Target, bleomycin resistance protein from Actinomycetota: MMRRAFPVIYTRDVERAVDFYAGLLGFEEQYRFPAHGEAGYVGLRRDQADLGIVHESSPQQMIGATMGDGPRFELFVYVDDVDASIESMRTAGVTVLRAADDMPWGERVASVSDPDGNPVTLAAPTAASLP

Starting antibody Fv, with heavy (HC) and light (LC) chains each numbered sequentially: VH: QVQLQESGAELVRPGASVKLSCKASGYTFTSATMNWVKQRPGQGLEWIGNIFPGDGETNYNQKFKDKATLTVDKSSNTAYIQLSSPTSEDSAVYYCTRGQNGRSYWGQGTTLTVSA VL: DIQLTQSPALMSASPGEKVTMTCSASSSVDLLYWYQQKPRSSPKPWIYLASRLASGVPARFSGSGSGTSYSLTISSMEAEDAATYYCQQITGSLITFGGGTKLELK

Co-folded model of the target and the binder:
């Protein structure tokens, strides 16, 4: 029986990835390893969603993986206000990949880059689609 | 690795326009907003405004809207602040500062002295 | 615009004492930062994103808070911690600084 699943991202710099996901996107740190000093792995959670952060040397050592050429997935993160979030993140030096725009399915979305170039889409319902 | 190198100290007469510079390295210059901060002797920090080098968009503290003009030169990775009609109230240290994915980086500061 | 009020404006602590200073915002802020500044020096990034320590900052420092209320804590005062501490916020494209808390060694 499967219990739960969650993504683990590979990063060049664990603390910079944690800055982005915890500091800017509001994920909460649940644990880290090692507990002191520079972490090689950090577990994060936002609401019921878990996200793992691991240094990219780990998949190289564990499974012989080399890092990919570009995005094959994105993370979709719901926020209270897409426009406000993206502007604050831009001021804090986050790269914006796509400005906020209303999508045909009733959401306002914008996309940013994490420190490793992974796309992250911020979304909220549009005013017209709210109950 | 982000480095911000500001121009040297300036001494100017009242009314003589002055332009201070901040040369950036260690990151993609067009990817992050550059901010300017003023600090008078013995006083706190005041945000002047910022500029996004990618498109030149600026935002100003209303206090400085008629005093400061922010520009960039993308070919030299340099940000500028120009102060119009300087008075003794403009004598201060001017810092350039930027973020990178939530971290903050500061130049060393440029001292401007406006003589009486 | 969002105003930041730091309290107290001036405080003293003896070596070993716990120090807590606050930064209050007039409305909720998105991102909060702390800077340490010593005389004749530029401000140094100290705590970023409310709670994350900048490089080289001793582990005795911590930051906490959200929304309109933030604090910086030193678990055990040391002589080198005497400085002025400023908070700063980012909300949208705008930045505001607090007035500072001057911490002196008693």
């Amino acid at each position: 029986m499967m219990r739960r699943a969650f993504p683990v991202i590979y990063t060049r710099d664990v603390e910079r990835a944690v800055d982005f996901y915890a500091g800017l996107l509001g994920f909460e740190e649940q644990y880290r390893f090692p507990a002191h000093g520079e972490a090689g792995y950090v577990g994060l959670r936002r609401d019921q969603a878990d996200l793992g952060i691991v240094h990219e040397s780990s998949p190289q050592q564990m499974i012989g993986a080399t890092m990919g050429d570009g995005p094959r997935f994105e993370l979709f993160v719901y926020v209270d206000d897409v426009d406000a979030s993206i502007e604050s993140m831009r001021t804090a030096g986050v790269t914006v990949l796509r400005a906020a725009d209303d999508m045909p399915w009733g959401e306002r979305v914008a996309s940013v880059s994490d420190p490793d170039g992974n796309p992250v889409t911020l979304a909220a319902p549009t005013a017209a689609s709210l109950p | 690795q982000v480095q911000l190198q500001e121009s040297g100290a300036e001494l100017v007469r009242p009314g003589a326009s002055v332009k201070l510079s901040c040369k950036a390295s260690g990151y993609t210059f067009t990817s992050a907003t550059m901010n300017w901060v003023k600090q008078r002797p013995g006083q706190g920090l005041e945000w002047i405004g910022n500029i996004f080098p990618g498109d030149g968009e600026t935002n100003y503290n209303q206090k400085f809207k008629d005093k400061a003009t922010l520009t960039v030169d993308k070919s030299s990775n340099t940000a500028y602040i120009q102060l119009s009609s300087p008075t003794s109230e403009d004598s201060a240290v001017y810092y350039c500062t930027r973020g990178q994915n939530g971290r903050s980086y500061w130049g060393q500061g440029t001292t401007l002295t406006v003589s009486a | 615009d969002i105003q930041l009020t730091q309290s107290p404006a001036l405080m003293s602590a003896s070596p070993g004492e716990k120090v807590t200073m606050t930064c209050s915002a007039s409305s909720s802020v998105d991102l909060l930062y702390w800077y340490q500044q010593k005389p004749r020096s530029s401000p140094k990034p100290w705590i970023y994103l409310a709670s994350r320590l900048a490089s080289g900052v001793p582990a005795r420092f911590s930051g906490s808070g959200s929304g309109t209320s933030y604090s910086l804590t030193i678990s055990s005062m040391e002589a080198e911690d005497a400085a002025t501490y400023y908070c700063q916020q980012i909300t949208g494209s705008l930045i505001t600084f607090g007035g500072g808390t001057k911490l002196e060694l008693k």

All structures and binding effects here are computed estimates that experiments would have to confirm.

Let's begin with LC R52Y + LC I95V, which was predicted to hurt binding badly. In the starting design, our baseline, LC R52 formed salt bridges with target E15 and D19 and lay against V18, while LC I95 rested on target T91. The candidate could not be placed reliably on the target. Tyrosine cannot supply a positive charge to those helical acids, a possible cause, though the shorter valine may also have mattered.

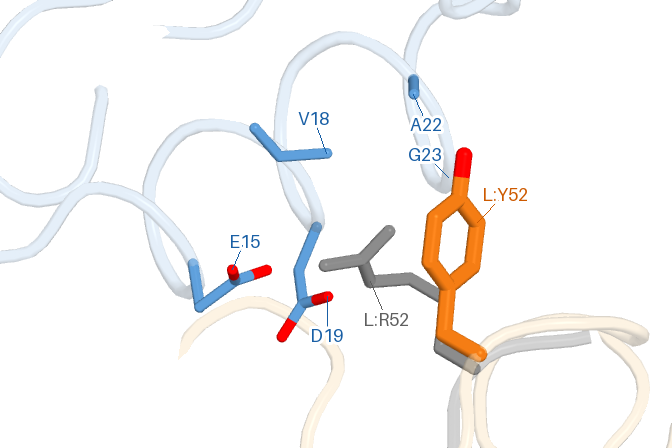
LC R52Y near target E15, V18 and D19, with the old side chain gray, the new one orange and target residues blue. These views use one predicted model apiece and draw its polar contacts as dashes; the text counts only contacts that most of the models share.

With LC T91N + LC G92N in place, the binder plausibly bound far worse in the model. LC T91 had only grazed target S88, but the backbone of LC G92 had hydrogen-bonded to target S88 and T91. No dependable binding geometry emerged. Glycine permits tight turns and close approaches, which a side chain might have disturbed.

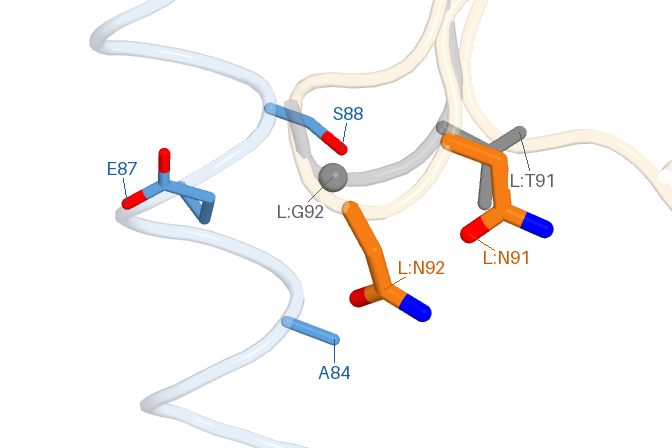
LC T91N + LC G92N laid onto the earlier design's pose, beside target A84, E87 and S88.

For LC L49P + LC G92P, the computed verdict was a large loss. LC L49 had covered target D19, G23 and L24, and this candidate also lacked a trustworthy pose. Proline restricts the backbone and has no amide hydrogen to donate, so either substitution could have distorted a contacting loop.

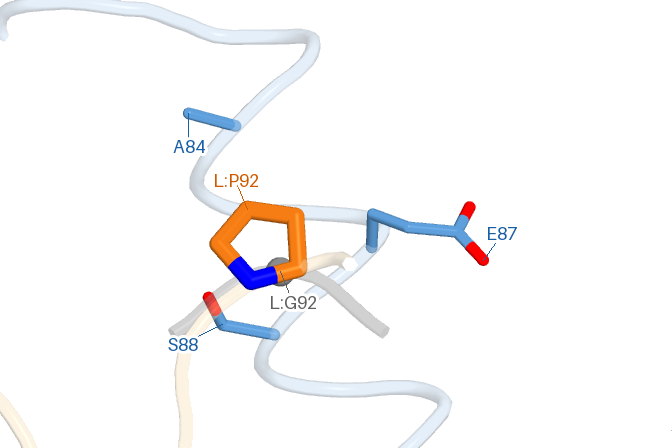
LC G92P beside target A84, E87 and S88.

HC T33Y + HC G99L was expected to bind more tightly than the baseline. HC T33 had only brushed target R90 and T91, whereas the tyrosine settled against both. Likewise, leucine at HC 99 turned a glancing contact with target A92 into a close one. The added bulk probably filled space around the end of this helix, outweighing the loss of HC Q100's backbone hydrogen bond to target A92 and LC I90's contact with target S88. Both substitutions entered the baseline.

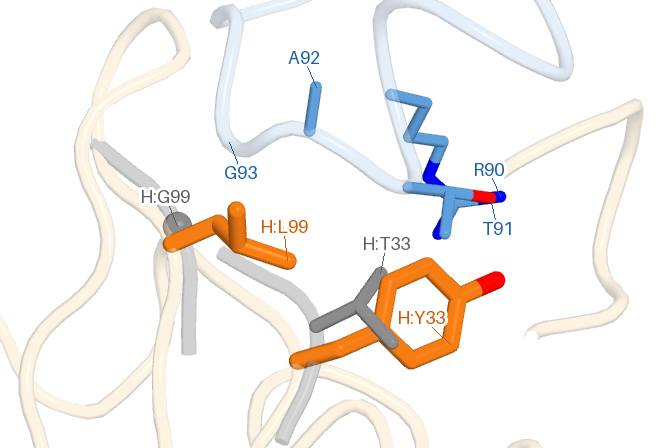
HC T33Y + HC G99L with target R90, T91, A92 and G93.

Consider HC F52Y + HC Q100E, which left predicted binding about the same. Either ring at HC 52 merely skimmed target R90. HC Q100 had lightly touched target A92 and G93, and the glutamate formed a salt bridge with target R16. Exposed ion pairs often barely repay the cost of shedding water, which may explain why the candidate did not displace the baseline.

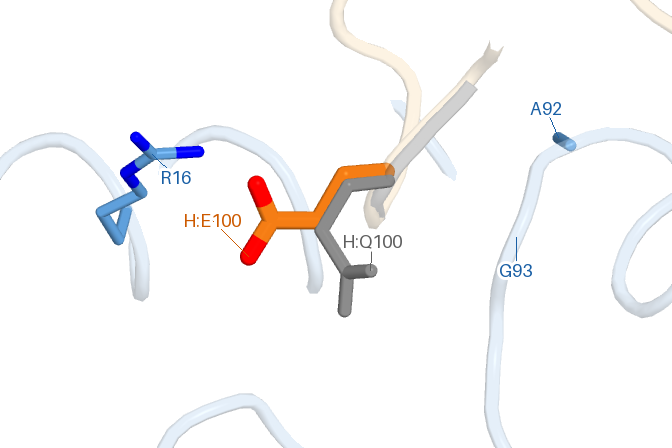
HC Q100E with target R16, A92 and G93.

Carrying HC Y33V + LC L32F, the binder had much the same modelled affinity, and the baseline stood. Valine gave up the tyrosine's close fit to target R90 and T91, keeping only faint contact with them and G93. Neither residue at LC 32 engaged the target consistently. The HC 33 ring thus seemed dispensable, hinting that HC L99 contributed to the earlier gain, although neither was tested alone.

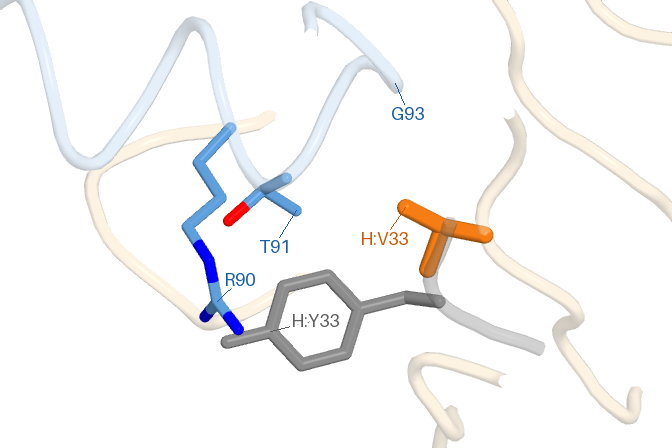
HC Y33V with target R90, T91 and G93.

The prediction for HC Y105W + LC R52Y was a steep loss. Tryptophan at HC 105 lost the tyrosine's hydrogen bond to target R16. Tyrosine at LC 52 only grazed the helix, forfeiting both salt bridges and a hydrogen bond to the backbone of target E15. A new bond from HC Q100 to the backbone of target G93 evidently did not compensate.

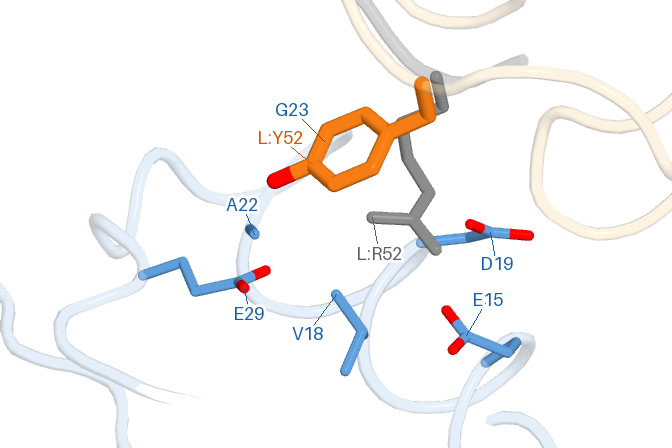
LC R52Y with target E15, V18, D19, A22, G23 and E29.

One would expect HC R103L + LC R52N, from the computation, to bind far more weakly than the baseline. Leucine at HC 103 still lay against target R16 and removed a like-charge pairing, but surrendered the salt bridge to target D19. Asparagine at LC 52 only just reached target G23. HC N101 and LC I90 gained contact with target F20 and S88, respectively, while LC L49 slipped off D19. Stripping this aspartate of its positive partners was the likely cost.

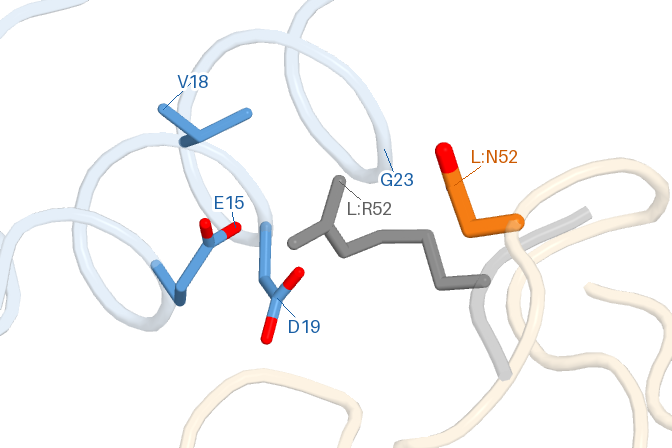
LC R52N with target E15, V18, D19 and G23.

Now take HC N101R + LC L49T, predicted to weaken binding greatly. HC N101 had made backbone-to-backbone hydrogen bonds with target A92 and G93, and the candidate yielded no reliable complex. A long arginine may have crowded that close approach, or the smaller, polar threonine may have covered target G23 and L24 poorly.

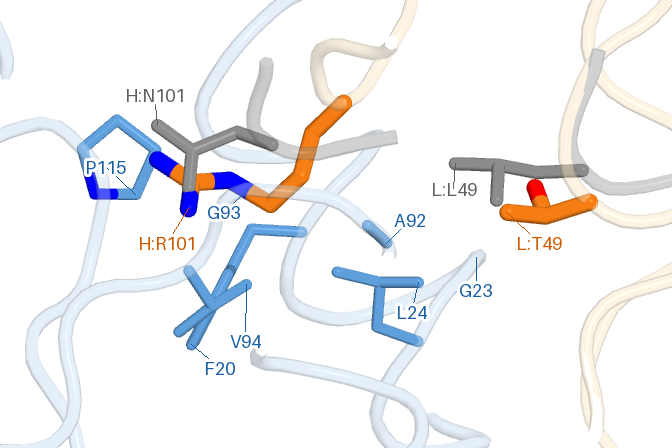
HC N101R + LC L49T with target F20, G23, L24, A92, G93, V94 and P115.

With HC F52Y + LC A50T, modelled binding was essentially unchanged, as was the baseline. Tyrosine sat more firmly against target R90 than phenylalanine had, while LC 50 made no lasting contact before or after. A closer touch on this flexible arginine apparently counted for little.

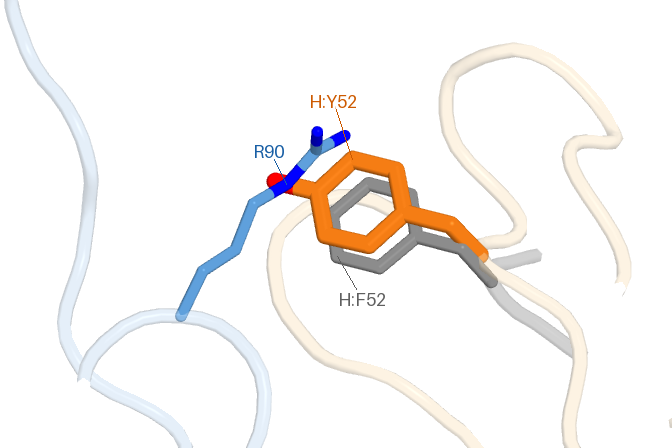
HC F52Y with target R90.

LC Y48R + LC G92N drew a computed verdict of heavy loss. Framework residue LC Y48 had hydrogen-bonded to target D19 and lain against it, and arginine kept the contact while forming a salt bridge. LC N92 preserved the backbone bonds to target S88 and T91. These contacts do not explain the result. Loop strain, or crowding of positive charges near LC R52 and HC R103, remained conjectures.

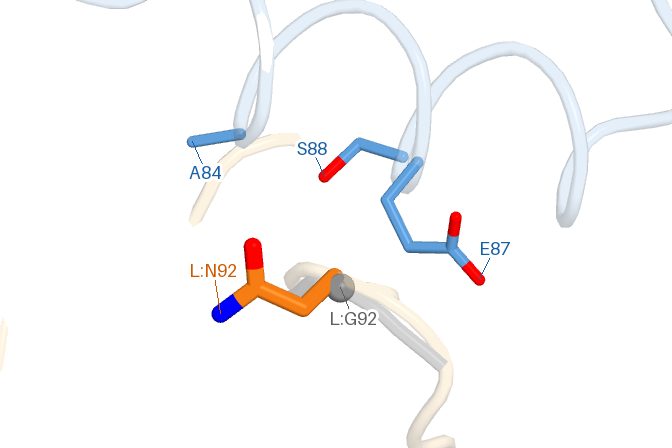
LC G92N beside target A84, E87 and S88.

The HC F52Y + LC L31F candidate was expected to hold the target more tightly than the baseline. Tyrosine again leaned on target R90. LC L31 had met only target L24, but phenylalanine also reached S88, M89 and A92, spanning two helices with a broad nonpolar ring. Since HC F52Y had appeared in two neutral candidates, LC F31 was the likelier source of the gain, though it was never isolated. Both were carried forward.

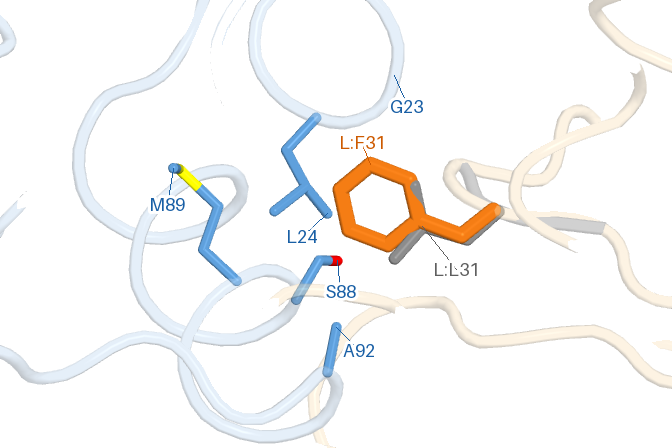
LC L31F with target G23, L24, S88, M89 and A92.

Turning to HC Y52N + LC L49K, predicted binding fell sharply. The substitutions removed the ring beside target R90 and put a charge where leucine had covered target D19, G23 and L24. No credible pose was found. Like proline and threonine, lysine may have been a poor replacement for a compact hydrophobic side chain on that patch.

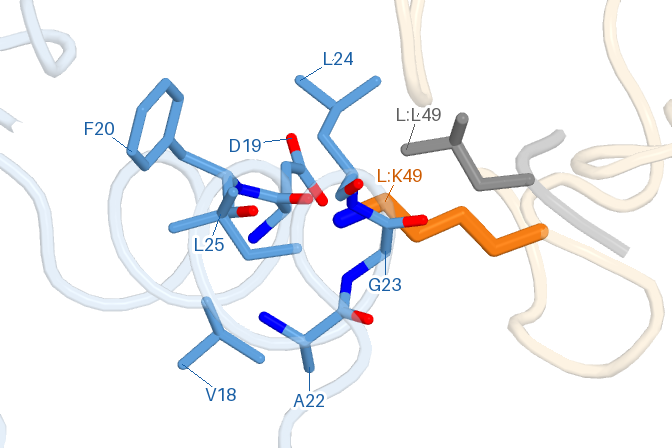
LC L49K laid onto the earlier design's pose, near target D19, G23 and L24.

With HC Y105Q + LC R52N in place, the binder plausibly bound worse, by the computed estimate. Glutamine did not maintain the hydrogen bond to target R16, and asparagine, short and neutral, traded the salt bridges to target E15 and D19 for a faint touch on D19. Either loss could have contributed, and the baseline was kept.

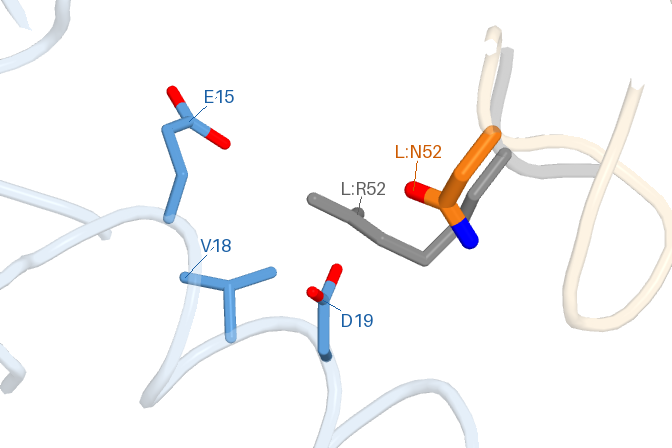
LC R52N with target E15, V18 and D19.

The best design combined HC T33Y + HC F52Y + HC G99L + LC L31F. It was predicted to bind far better than the start, with moderate confidence in its interface.

Final sequence: VH: QVQLQESGAELVRPGASVKLSCKASGYTFTSAYMNWVKQRPGQGLEWIGNIYPGDGETNYNQKFKDKATLTVDKSSNTAYIQLSSPTSEDSAVYYCTRLQNGRSYWGQGTTLTVSA VL: DIQLTQSPALMSASPGEKVTMTCSASSSVDFLYWYQQKPRSSPKPWIYLASRLASGVPARFSGSGSGTSYSLTISSMEAEDAATYYCQQITGSLITFGGGTKLELK

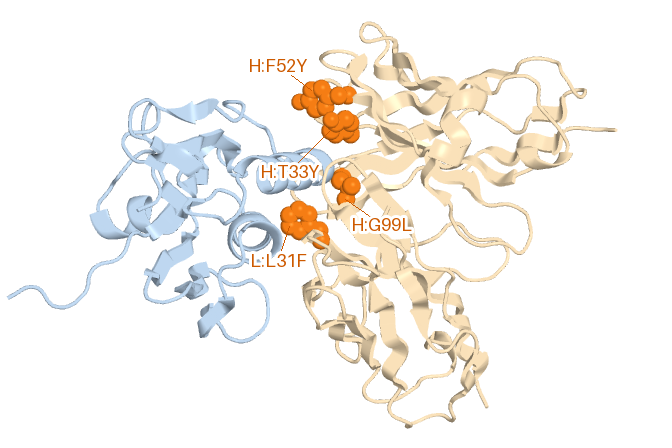
The final complex, with the target pale blue, the binder pale orange and side chains differing from the start as orange spheres.

Because substitutions always came in pairs, the lessons for single positions are inferences. The predictions favored charge complementarity: LC R52 facing target E15 and D19, HC R103 also pairing with D19, and HC D55 and HC E57 meeting target R90. They favored tyrosines at LC 48 and HC 105 for hydrogen bonds to target D19 and R16. Nonpolar surface suited the rest, with leucine at LC 49 over target G23 and L24, phenylalanine at LC 31 reaching target L24 and M89, and leucine at HC 99 against target A92. HC 33 and HC 52 tolerated some variation.

The predictions also favored preserving the close backbone approaches of LC G92 to target S88 and T91, and of HC N101 and HC G102 around target A92 and G93. Above all, they argued against replacing LC R52, LC L49 or LC G92, since every candidate that did so was predicted to bind worse, and against assuming that an extra salt bridge raises predicted affinity.